Side-chain replacements in an antibody Fv against a bacterial ribosome-associated protein

A surface that mixes opposite charges with exposed backbone is a demanding one to bind, because each polar group that gives up water needs a suitable partner in return. The site on this bacterial ribosome-associated protein was such a surface, with an acidic loop, a loop rich in lysine and arginine, and a largely polar helix.

Target sequence: MEAFIIEGEYIQLNQLLKALFWVGTGGEAMLRISQGEVQVNGVVTTVKRKKLYPGDTVSFNGQTILVQ

Starting antibody Fv: VH: EVQLVESGGGLVQPGGSLRLSCAASGFTLDNSEINWVRQAPGKGLEWVGEINQSEGVLTTHYAESVKGRFTISRDDSKNSLYLQMNSLKTEDTAVYYCAREPVNRPGSYNDLDNLAPWGQGTTVTVSS VL: DIVMTQTPLSLSVTPGQPASISCKSSQSLLDTGGKLDLNWVLQKPGQSPQRLIYEASNRDSGVPDRFSGSGSGTDFTLKISRVEAEDVGVYYCMQGYDDYTFGQGTKLEIK

Predicted structure:
Amino acid sequence: MEAFIIEGEYIQLNQLLKALFWVGTGGEAMLRISQGEVQVNGVVTTVKRKKLYPGDTVSFNGQTILVQ
Amino acid sequence: EVQLVESGGGLVQPGGSLRLSCAASGFTLDNSEINWVRQAPGKGLEWVGEINQSEGVLTTHYAESVKGRFTISRDDSKNSLYLQMNSLKTEDTAVYYCAREPVNRPGSYNDLDNLAPWGQGTTVTVSS
Amino acid sequence: DIVMTQTPLSLSVTPGQPASISCKSSQSLLDTGGKLDLNWVLQKPGQSPQRLIYEASNRDSGVPDRFSGSGSGTDFTLKISRVEAEDVGVYYCMQGYDDYTFGQGTKLEIK
Repeated sequence: MEAFIIEGEYIQLNQLLKALFWVGTGGEAMLRISQGEVQVNGVVTTVKRKKLYPGDTVSFNGQTILVQ
Repeated sequence: EVQLVESGGGLVQPGGSLRLSCAASGFTLDNSEINWVRQAPGKGLEWVGEINQSEGVLTTHYAESVKGRFTISRDDSKNSLYLQMNSLKTEDTAVYYCAREPVNRPGSYNDLDNLAPWGQGTTVTVSS
Repeated sequence: DIVMTQTPLSLSVTPGQPASISCKSSQSLLDTGGKLDLNWVLQKPGQSPQRLIYEASNRDSGVPDRFSGSGSGTDFTLKISRVEAEDVGVYYCMQGYDDYTFGQGTKLEIK
């Protein structure tokens, strides 16, 4: 499983999707999250600004990333 | 010491445009989250939008009531951010504040990172 | 949007007496890092808002210890153990868990 390394305490879900280029724009991130297309730790979330900490996993479109 | 100062408010007709500024001092805007919040006369506080830089990613996000009409941008050389307001409506009449969130960093190095200052506000009046 | 509901909307208190303000969110504000993303903000007459409490229970620098915050999940309380004249103003709860939203405000007055 590939990892995304953060320097801060957390990264917000919308920012992570943009940082990975899994979405093209922040607006697309918000839409895809609100439509239930994203899982955090295997659970669908609609929280667009959800804080992700080291150890959290995010899945979208068959891809999964580990926050470290 | 950590401070935000808004400016650029004024009287504008419906359909018009106005650009507000928020000048930061005592900290740099990199790795910061700054929010615009407004308060209509005699009313409560309403979030307008944010500009947030974290982990090398810059994002903006807006309340539905202003999406498509308002744009937040930033100029690091002036340590300032801006709220561009287009297609203004009378319901946009408010005092506009900028406010900082504490810095997102593991273990704060000093108390300044934990401060969440609000500016003094700038008044926008949208009226015929 | 996460709806924040404050009670009461107005509060008149004899100086020296305690005051309590309730804030309820339409969903849990507890994040996976174990933090409650609920803030209390005071706007004194003629002034801009200022944060008093962050993460439900932490006082900001310079905030007197007569202010305390508590809560879990969806139910939050701000208490003032002994109200003073300088405490007058409008108190807002604010969630930062998703798109920021504020409670309606609670106006505190001295009777």

Every structure and binding effect described here was computed, not measured. Binder residues are marked HC (heavy chain) or LC (light chain), and unmarked residues belong to the target. Numbering is sequential along each chain.

In the starting model, CDR-H2 lay along the helix around Gln15 and, together with CDR-H3, met the acidic loop from Ile6 to Gln12. Carboxylates from both chains faced Lys48, Arg49 and Lys51 in the basic loop. Each trial was made from, and compared with, the best design so far, called the parent. Replacements were carried forward only where stated.

Trial 1 combined HC E50Y in CDR-H2 with LC D31W in CDR-L1, and the complex was predicted to form less readily. HC Tyr50 still touched Arg49 but could not replace the glutamate's salt bridge. LC Trp31 lay against Arg49, Lys50 and Lys51, giving up the aspartate's hydrogen bond to Tyr53, while LC Thr32 and LC Asp98 also lost hydrogen bonds. Aromatic contact seemed a poor trade for polar pairing, though neither replacement was tested alone.

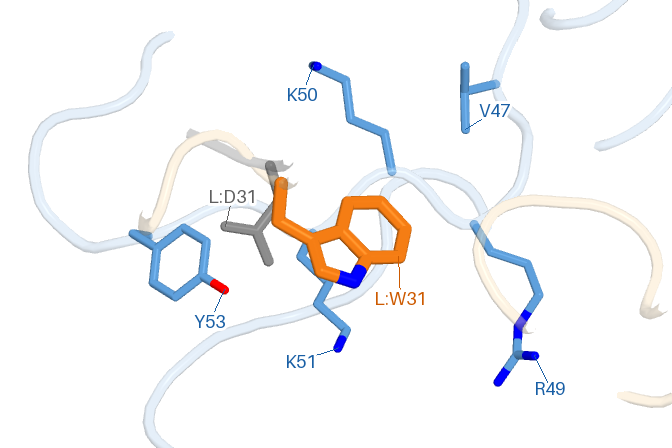
LC D31W beside target Val47, Arg49, Lys50, Lys51 and Tyr53, with the old side chain gray, the new one orange and target residues blue. The close-ups each come from a single predicted structure, whose polar contacts are dashed; the text goes by what most predictions agree on, which may be fewer bonds.

In trial 2, under LC Y100I in CDR-L3, predicted binding was improved. The tyrosine had rested against Arg49, whereas isoleucine only grazed it, and HC Thr59 lost contact with Gln15. These losses did not explain the gain. The variant became the parent.

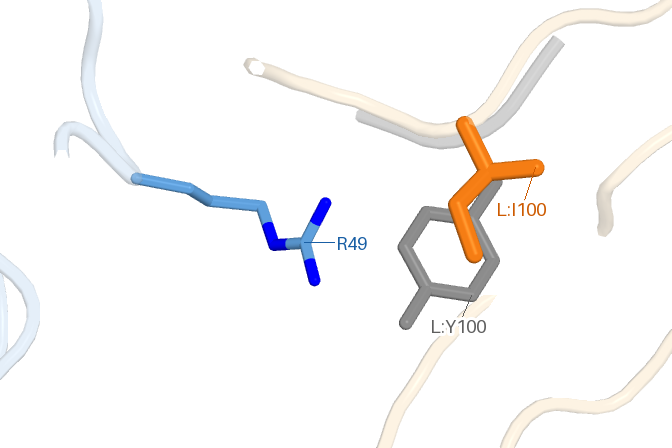
LC Y100I beside target Arg49.

Trial 3, HC N104M in CDR-H3, was computed to be strongly unfavorable for binding. The asparagine had fitted against Gly8 and Tyr10 and hydrogen-bonded to the backbone of Glu9 and Tyr10. Methionine made only a main-chain hydrogen bond with Glu9. An amide can both donate and accept hydrogen bonds, which probably suited this exposed backbone far better than a nonpolar side chain did.

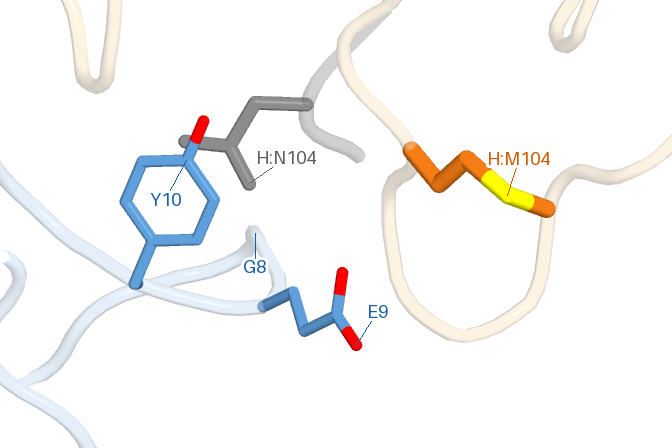
HC N104M with target Gly8, Glu9 and Tyr10.

With HC N52D in CDR-H2, trial 4, the complex was expected to form much less readily. Asparagine had hydrogen-bonded to Gln12 and, through its own backbone, to Gln15. Aspartate bonded to Gln15 alone. Because the two side chains are nearly the same shape, the likely cost was the added charge or the missing amide donor.

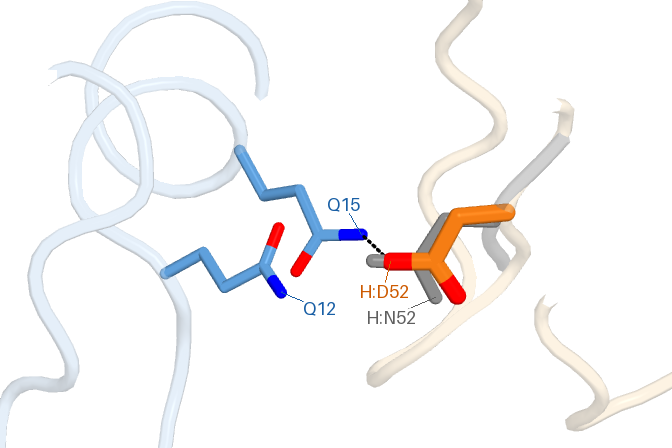
HC N52D with target Gln12 and Gln15.

Trial 5 introduced HC V57E in CDR-H2, and modelled binding was severely impaired. Valine had nestled among Gln15, Lys18 and Ala19 on the helix, and glutamate retained only Ala19. No salt bridge formed with Lys18, suggesting that this spot offered a hydrocarbon surface despite the nearby charge.

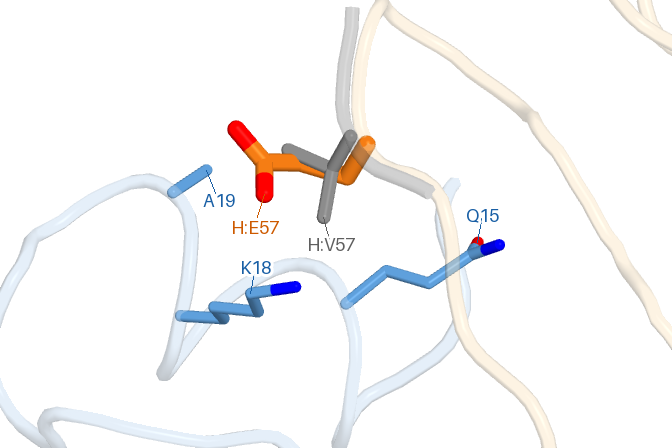
HC V57E against target Gln15, Lys18 and Ala19.

Trial 6 paired LC G33Y in CDR-L1 with LC G96V in CDR-L3, a combination predicted to be very unfavorable. The tyrosine made fuller contact with Tyr53, while the valine, like the glycine before it, scarcely reached Arg49. Hydrogen bonds from LC Thr32 to Asp56 and from the HC Asn52 backbone to Gln15 disappeared. Bulk in place of either glycine could have strained its loop.

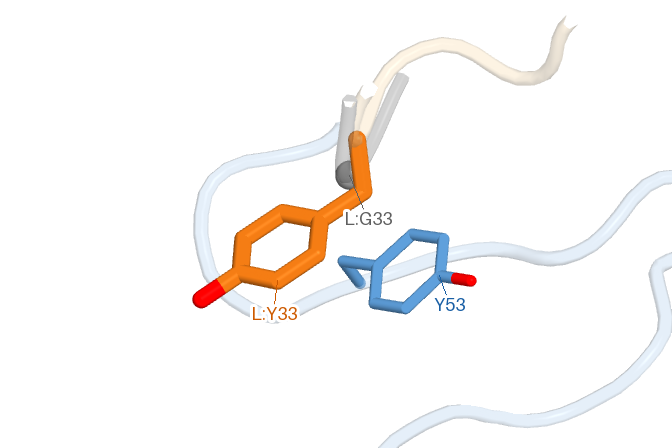
LC G33Y beside target Tyr53.

After LC G33A in trial 7, the complex was predicted to form more readily. Alanine settled against Tyr53, which glycine had only brushed, and the framework residue HC His61 gained contact with Arg49. A methyl group apparently sufficed to reach the ring without disturbing its neighbors. This design, also carrying LC Y100I, became the parent.

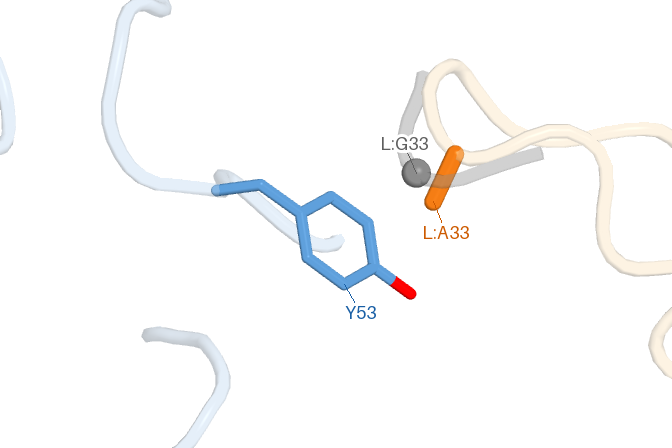
LC G33A beside target Tyr53.

Trial 8 made HC E55S in CDR-H2 together with HC N104R, and computed binding was greatly impaired. Serine kept the glutamate's hydrogen bond to the Glu7 backbone but lost the one to Gly8, along with contact to Ile6 and Ile11. Arginine lay against Glu9 and bonded to it backbone to backbone, leaving Gly8 and Tyr10. Both changes plausibly loosened the hold on the acidic loop.

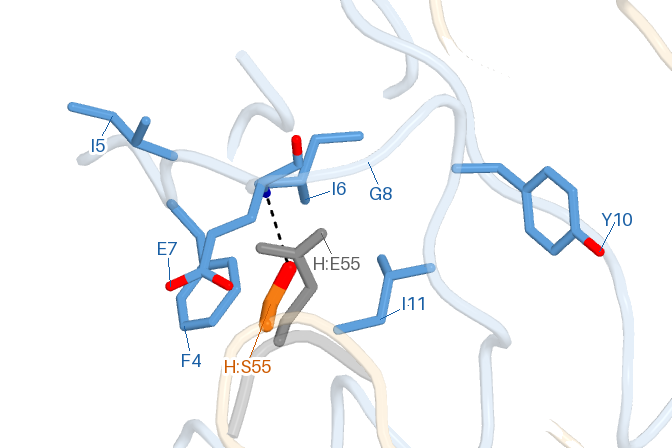
HC E55S with target Ile6, Glu7, Gly8, Tyr10 and Ile11.

HC N104R alone, in trial 9, was predicted to be unfavorable for binding. Arginine formed a salt bridge with Glu9, but this apparently did not repay the loss of the asparagine's hydrogen bonds to the target backbone. The setback was smaller than in trial 8, which had the same parent, suggesting that HC E55S had added a cost there.

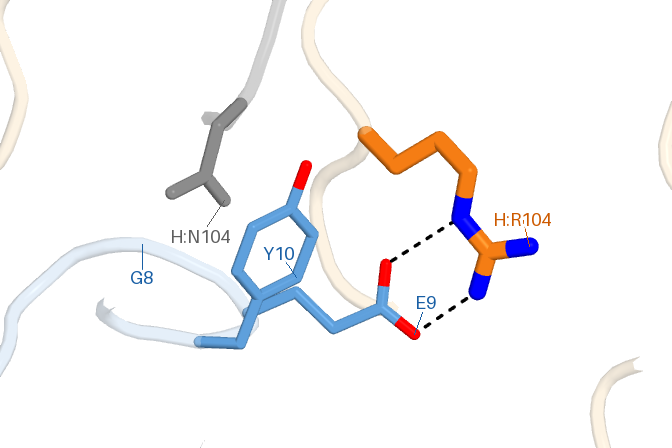
HC N104R with target Gly8, Glu9 and Tyr10.

With HC N104T in trial 10, the modelled complex formed far less readily. Threonine made only glancing contact with Glu9 and none of the asparagine's hydrogen bonds, and HC Pro106 shifted its contact from Glu7 to Glu9. Being small and polar was not enough, so the reach and geometry of the amide seemed to matter.

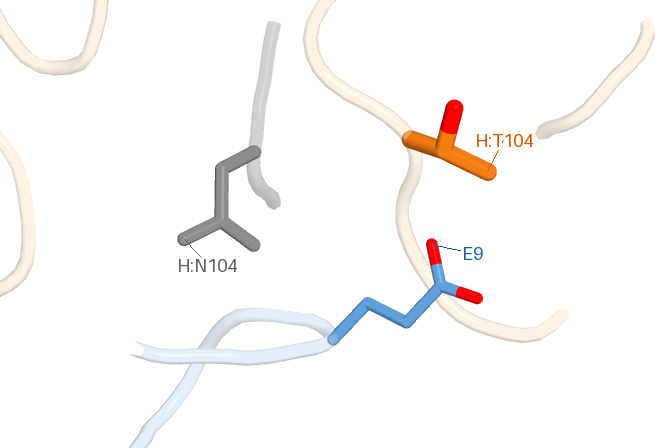
HC N104T near target Glu9, with the old binder laid onto the new pose.

Under HC S54A in CDR-H2, trial 11, predicted binding was essentially preserved. Serine had been at the fringe of Tyr10 and Gln15, and alanine remained at the fringe of Gln15, so the hydroxyl appeared dispensable. The HC Asn52 backbone bond to Gln15 was lost without evident cost. The parent was retained.

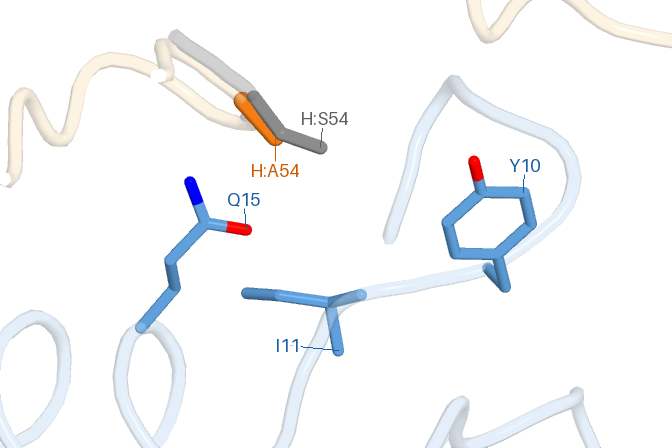
HC S54A near target Tyr10, Ile11 and Gln15.

Trial 12, HC N52Y, was computed to be highly unfavorable. Tyrosine still hydrogen-bonded to Gln12 and pressed against both Gln12 and Gln15, but its backbone bond to Gln15 was gone, as was that of LC Gly96 to Arg49. The ring may have been too large for this polar junction.

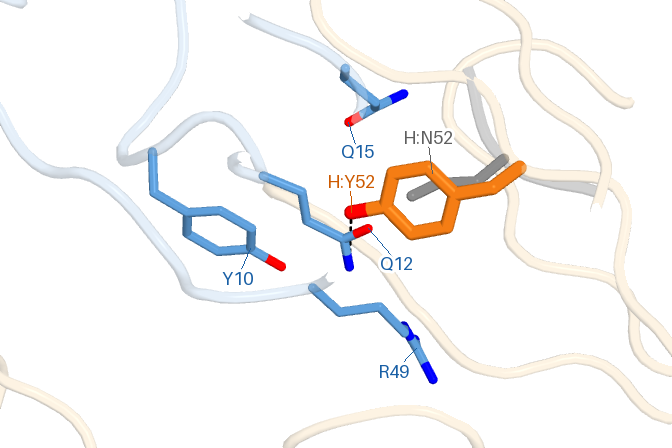
HC N52Y with target Tyr10, Gln12, Gln15 and Arg49.

Trial 13 placed HC V103I and HC P106R in CDR-H3, and the complex was expected to form more readily. Neither valine nor isoleucine at HC position 103 made lasting contact with the target. Proline had touched only Glu7, whereas arginine lay along Glu7 and Gly8 and hydrogen-bonded to the backbone of Ile6 and Gly8. A cationic donor suits an acidic loop with exposed carbonyls, although the arginine's share of the gain was not isolated. Both replacements passed into the parent.

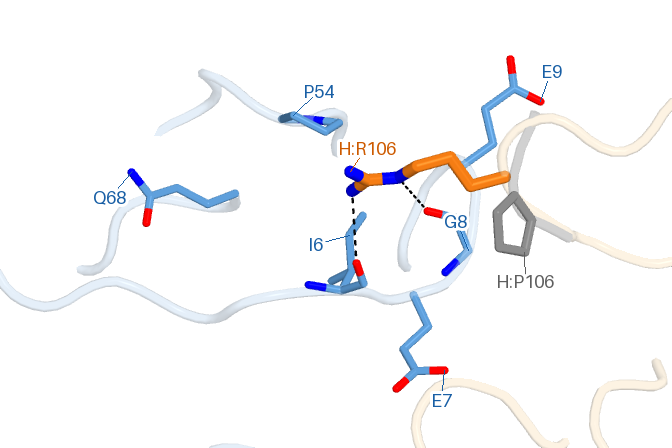
HC P106R with target Ile6, Glu7, Gly8 and Glu9.

In trial 14, HC E55N impaired predicted binding. Asparagine retained most of the glutamate's contacts and added a hydrogen bond to the Tyr10 backbone. However, HC Asn104 lost its contact with Gly8 and its bonds to the backbone of Glu9 and Tyr10. The local gain seemed to come at the expense of another residue holding the same loop.

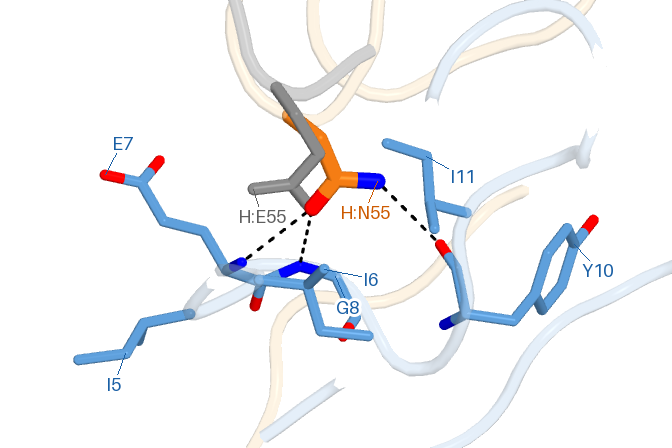
HC E55N with target Ile6, Glu7, Gly8, Tyr10 and Ile11.

Trial 15, HC T59R in CDR-H2, was modelled as unfavorable for binding. Threonine had simply leaned on Gln15. Arginine added hydrogen bonds to Gln12 and Asn14, but brought its positive charge close to Arg49, and HC Asn52 lost its bonds to Gln15. Repulsion and the disturbed network probably outweighed the additions.

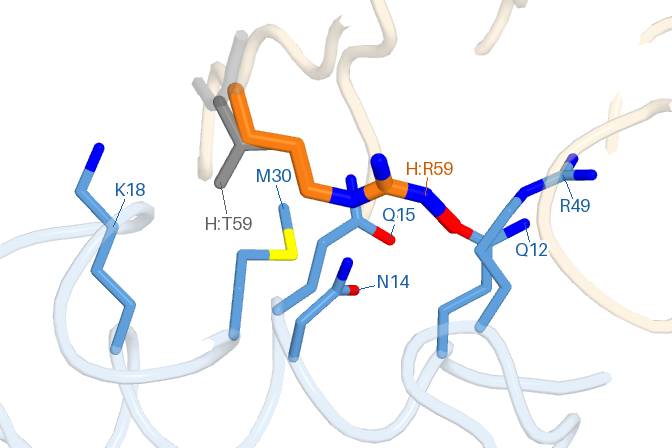
HC T59R among target Gln12, Asn14, Gln15 and Arg49.

With HC S54Y in trial 16, the complex was predicted to form much less readily. Tyrosine reached Ile11, where serine had hardly engaged the target, and the HC Asn52 backbone bond to Gln15 was lost. Alanine had lost that bond harmlessly, so the contacts alone did not explain the drop. Crowding by the ring was one possibility.

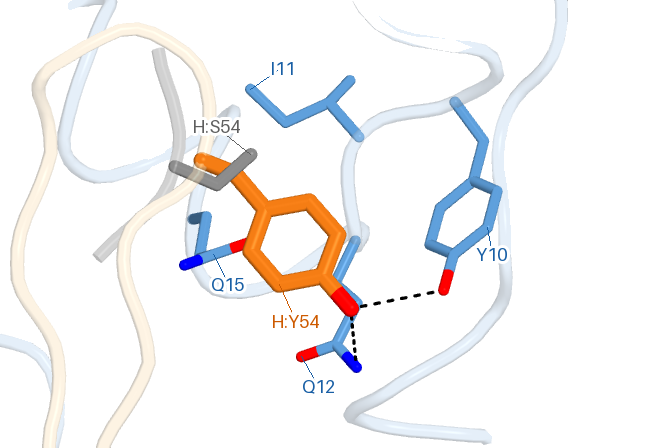
HC S54Y with target Tyr10, Ile11, Gln12 and Gln15.

Trial 17 joined HC R106E to LC K35Q in CDR-L1, and computed binding was sharply impaired. Glutamate lost the arginine's bonds to the Ile6 and Gly8 backbone and merely skimmed Glu9. Glutamine lost the lysine's salt bridge to Glu9. Hydrogen bonds from HC Glu33, HC Asn52 and HC Asn104 also dropped away. Withdrawing positive charge from beside the acidic loop was a likely cause, though it could not be assigned to either replacement.

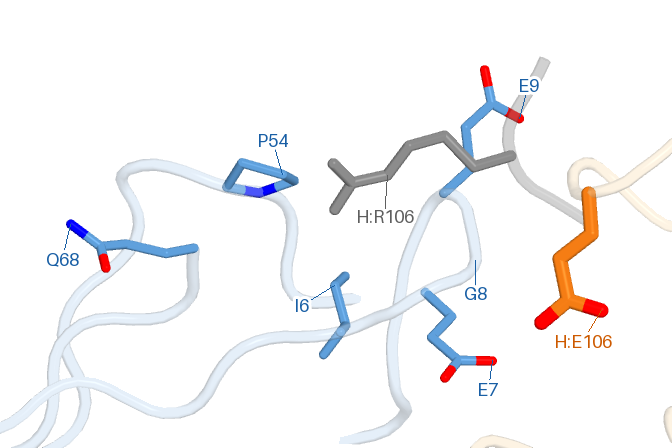
HC R106E with target Ile6, Glu7, Gly8 and Glu9.

In trial 18, LC K35Y with LC D98F in CDR-L3 was predicted to be strongly unfavorable. Tyrosine exchanged the Glu9 salt bridge for a faint touch on Tyr53. Phenylalanine kept contact with Val47 and a bond from its own backbone to Arg49, but lost the aspartate's salt bridge to Lys48 and its bonds to the backbone of Lys48 and Arg49. The same HC hydrogen bonds were lost as in trial 17. Together, the aromatics apparently deprived both charged loops of useful partners.

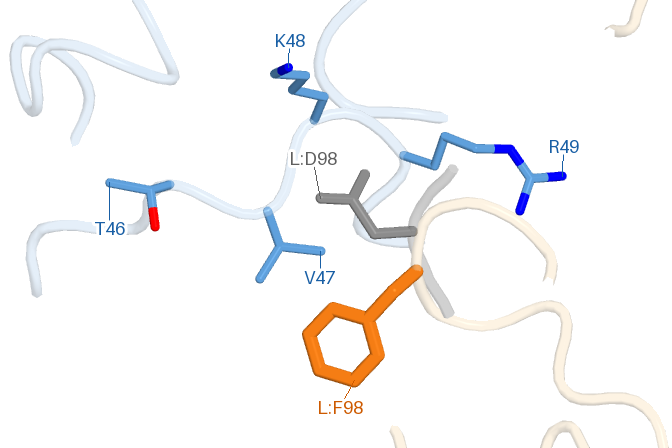
LC D98F with target Thr46, Val47, Lys48 and Arg49.

The best design overall was the one from trial 13, carrying HC V103I, HC P106R, LC G33A and LC Y100I. It was predicted to bind far better than the starting Fv, and its interface was modelled with confidence.

Final sequence: VH: EVQLVESGGGLVQPGGSLRLSCAASGFTLDNSEINWVRQAPGKGLEWVGEINQSEGVLTTHYAESVKGRFTISRDDSKNSLYLQMNSLKTEDTAVYYCAREPINRRGSYNDLDNLAPWGQGTTVTVSS VL: DIVMTQTPLSLSVTPGQPASISCKSSQSLLDTAGKLDLNWVLQKPGQSPQRLIYEASNRDSGVPDRFSGSGSGTDFTLKISRVEAEDVGVYYCMQGYDDITFGQGTKLEIK

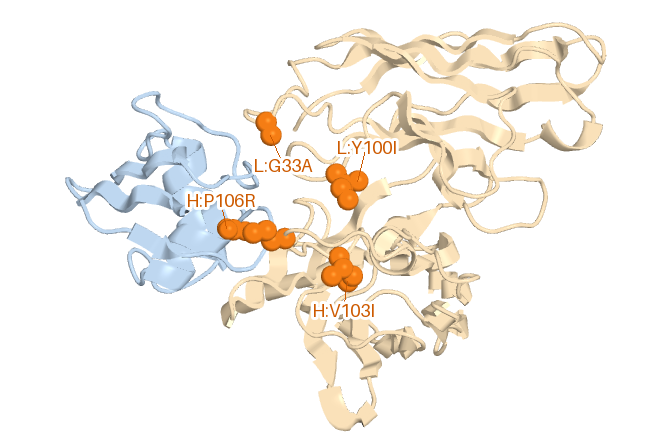
The whole final complex, with the target pale blue, the binder pale orange and side chains that differ from the start shown as orange spheres.

At the acidic loop, the predictions favored side chains that hydrogen-bond to the target's backbone. HC Asn104 was the clearest case, outperforming methionine, arginine and threonine. HC Glu55 was preferred to shorter polar residues, and positive charge at HC Arg106 and LC Lys35 was supported by paired replacements only. At the basic loop, the favored design kept carboxylates: HC Glu33 and HC Glu50 for Arg49, LC Asp98 and LC Asp99 for Lys48, and LC Asp37 for Lys51, though none was varied alone.

Along the helix, the predictions favored a compact neutral amide at HC Asn52 and a nonpolar side chain at HC Val57, with serine or alanine at HC position 54. On the light chain they favored LC Ala33 against Tyr53 and isoleucine over tyrosine at LC position 100. They disfavored aromatics in place of small or salt-bridging residues, new acids against the helix, and positive charge near Arg49. Added contacts generally did not improve predicted binding when they displaced existing hydrogen bonds or salt bridges.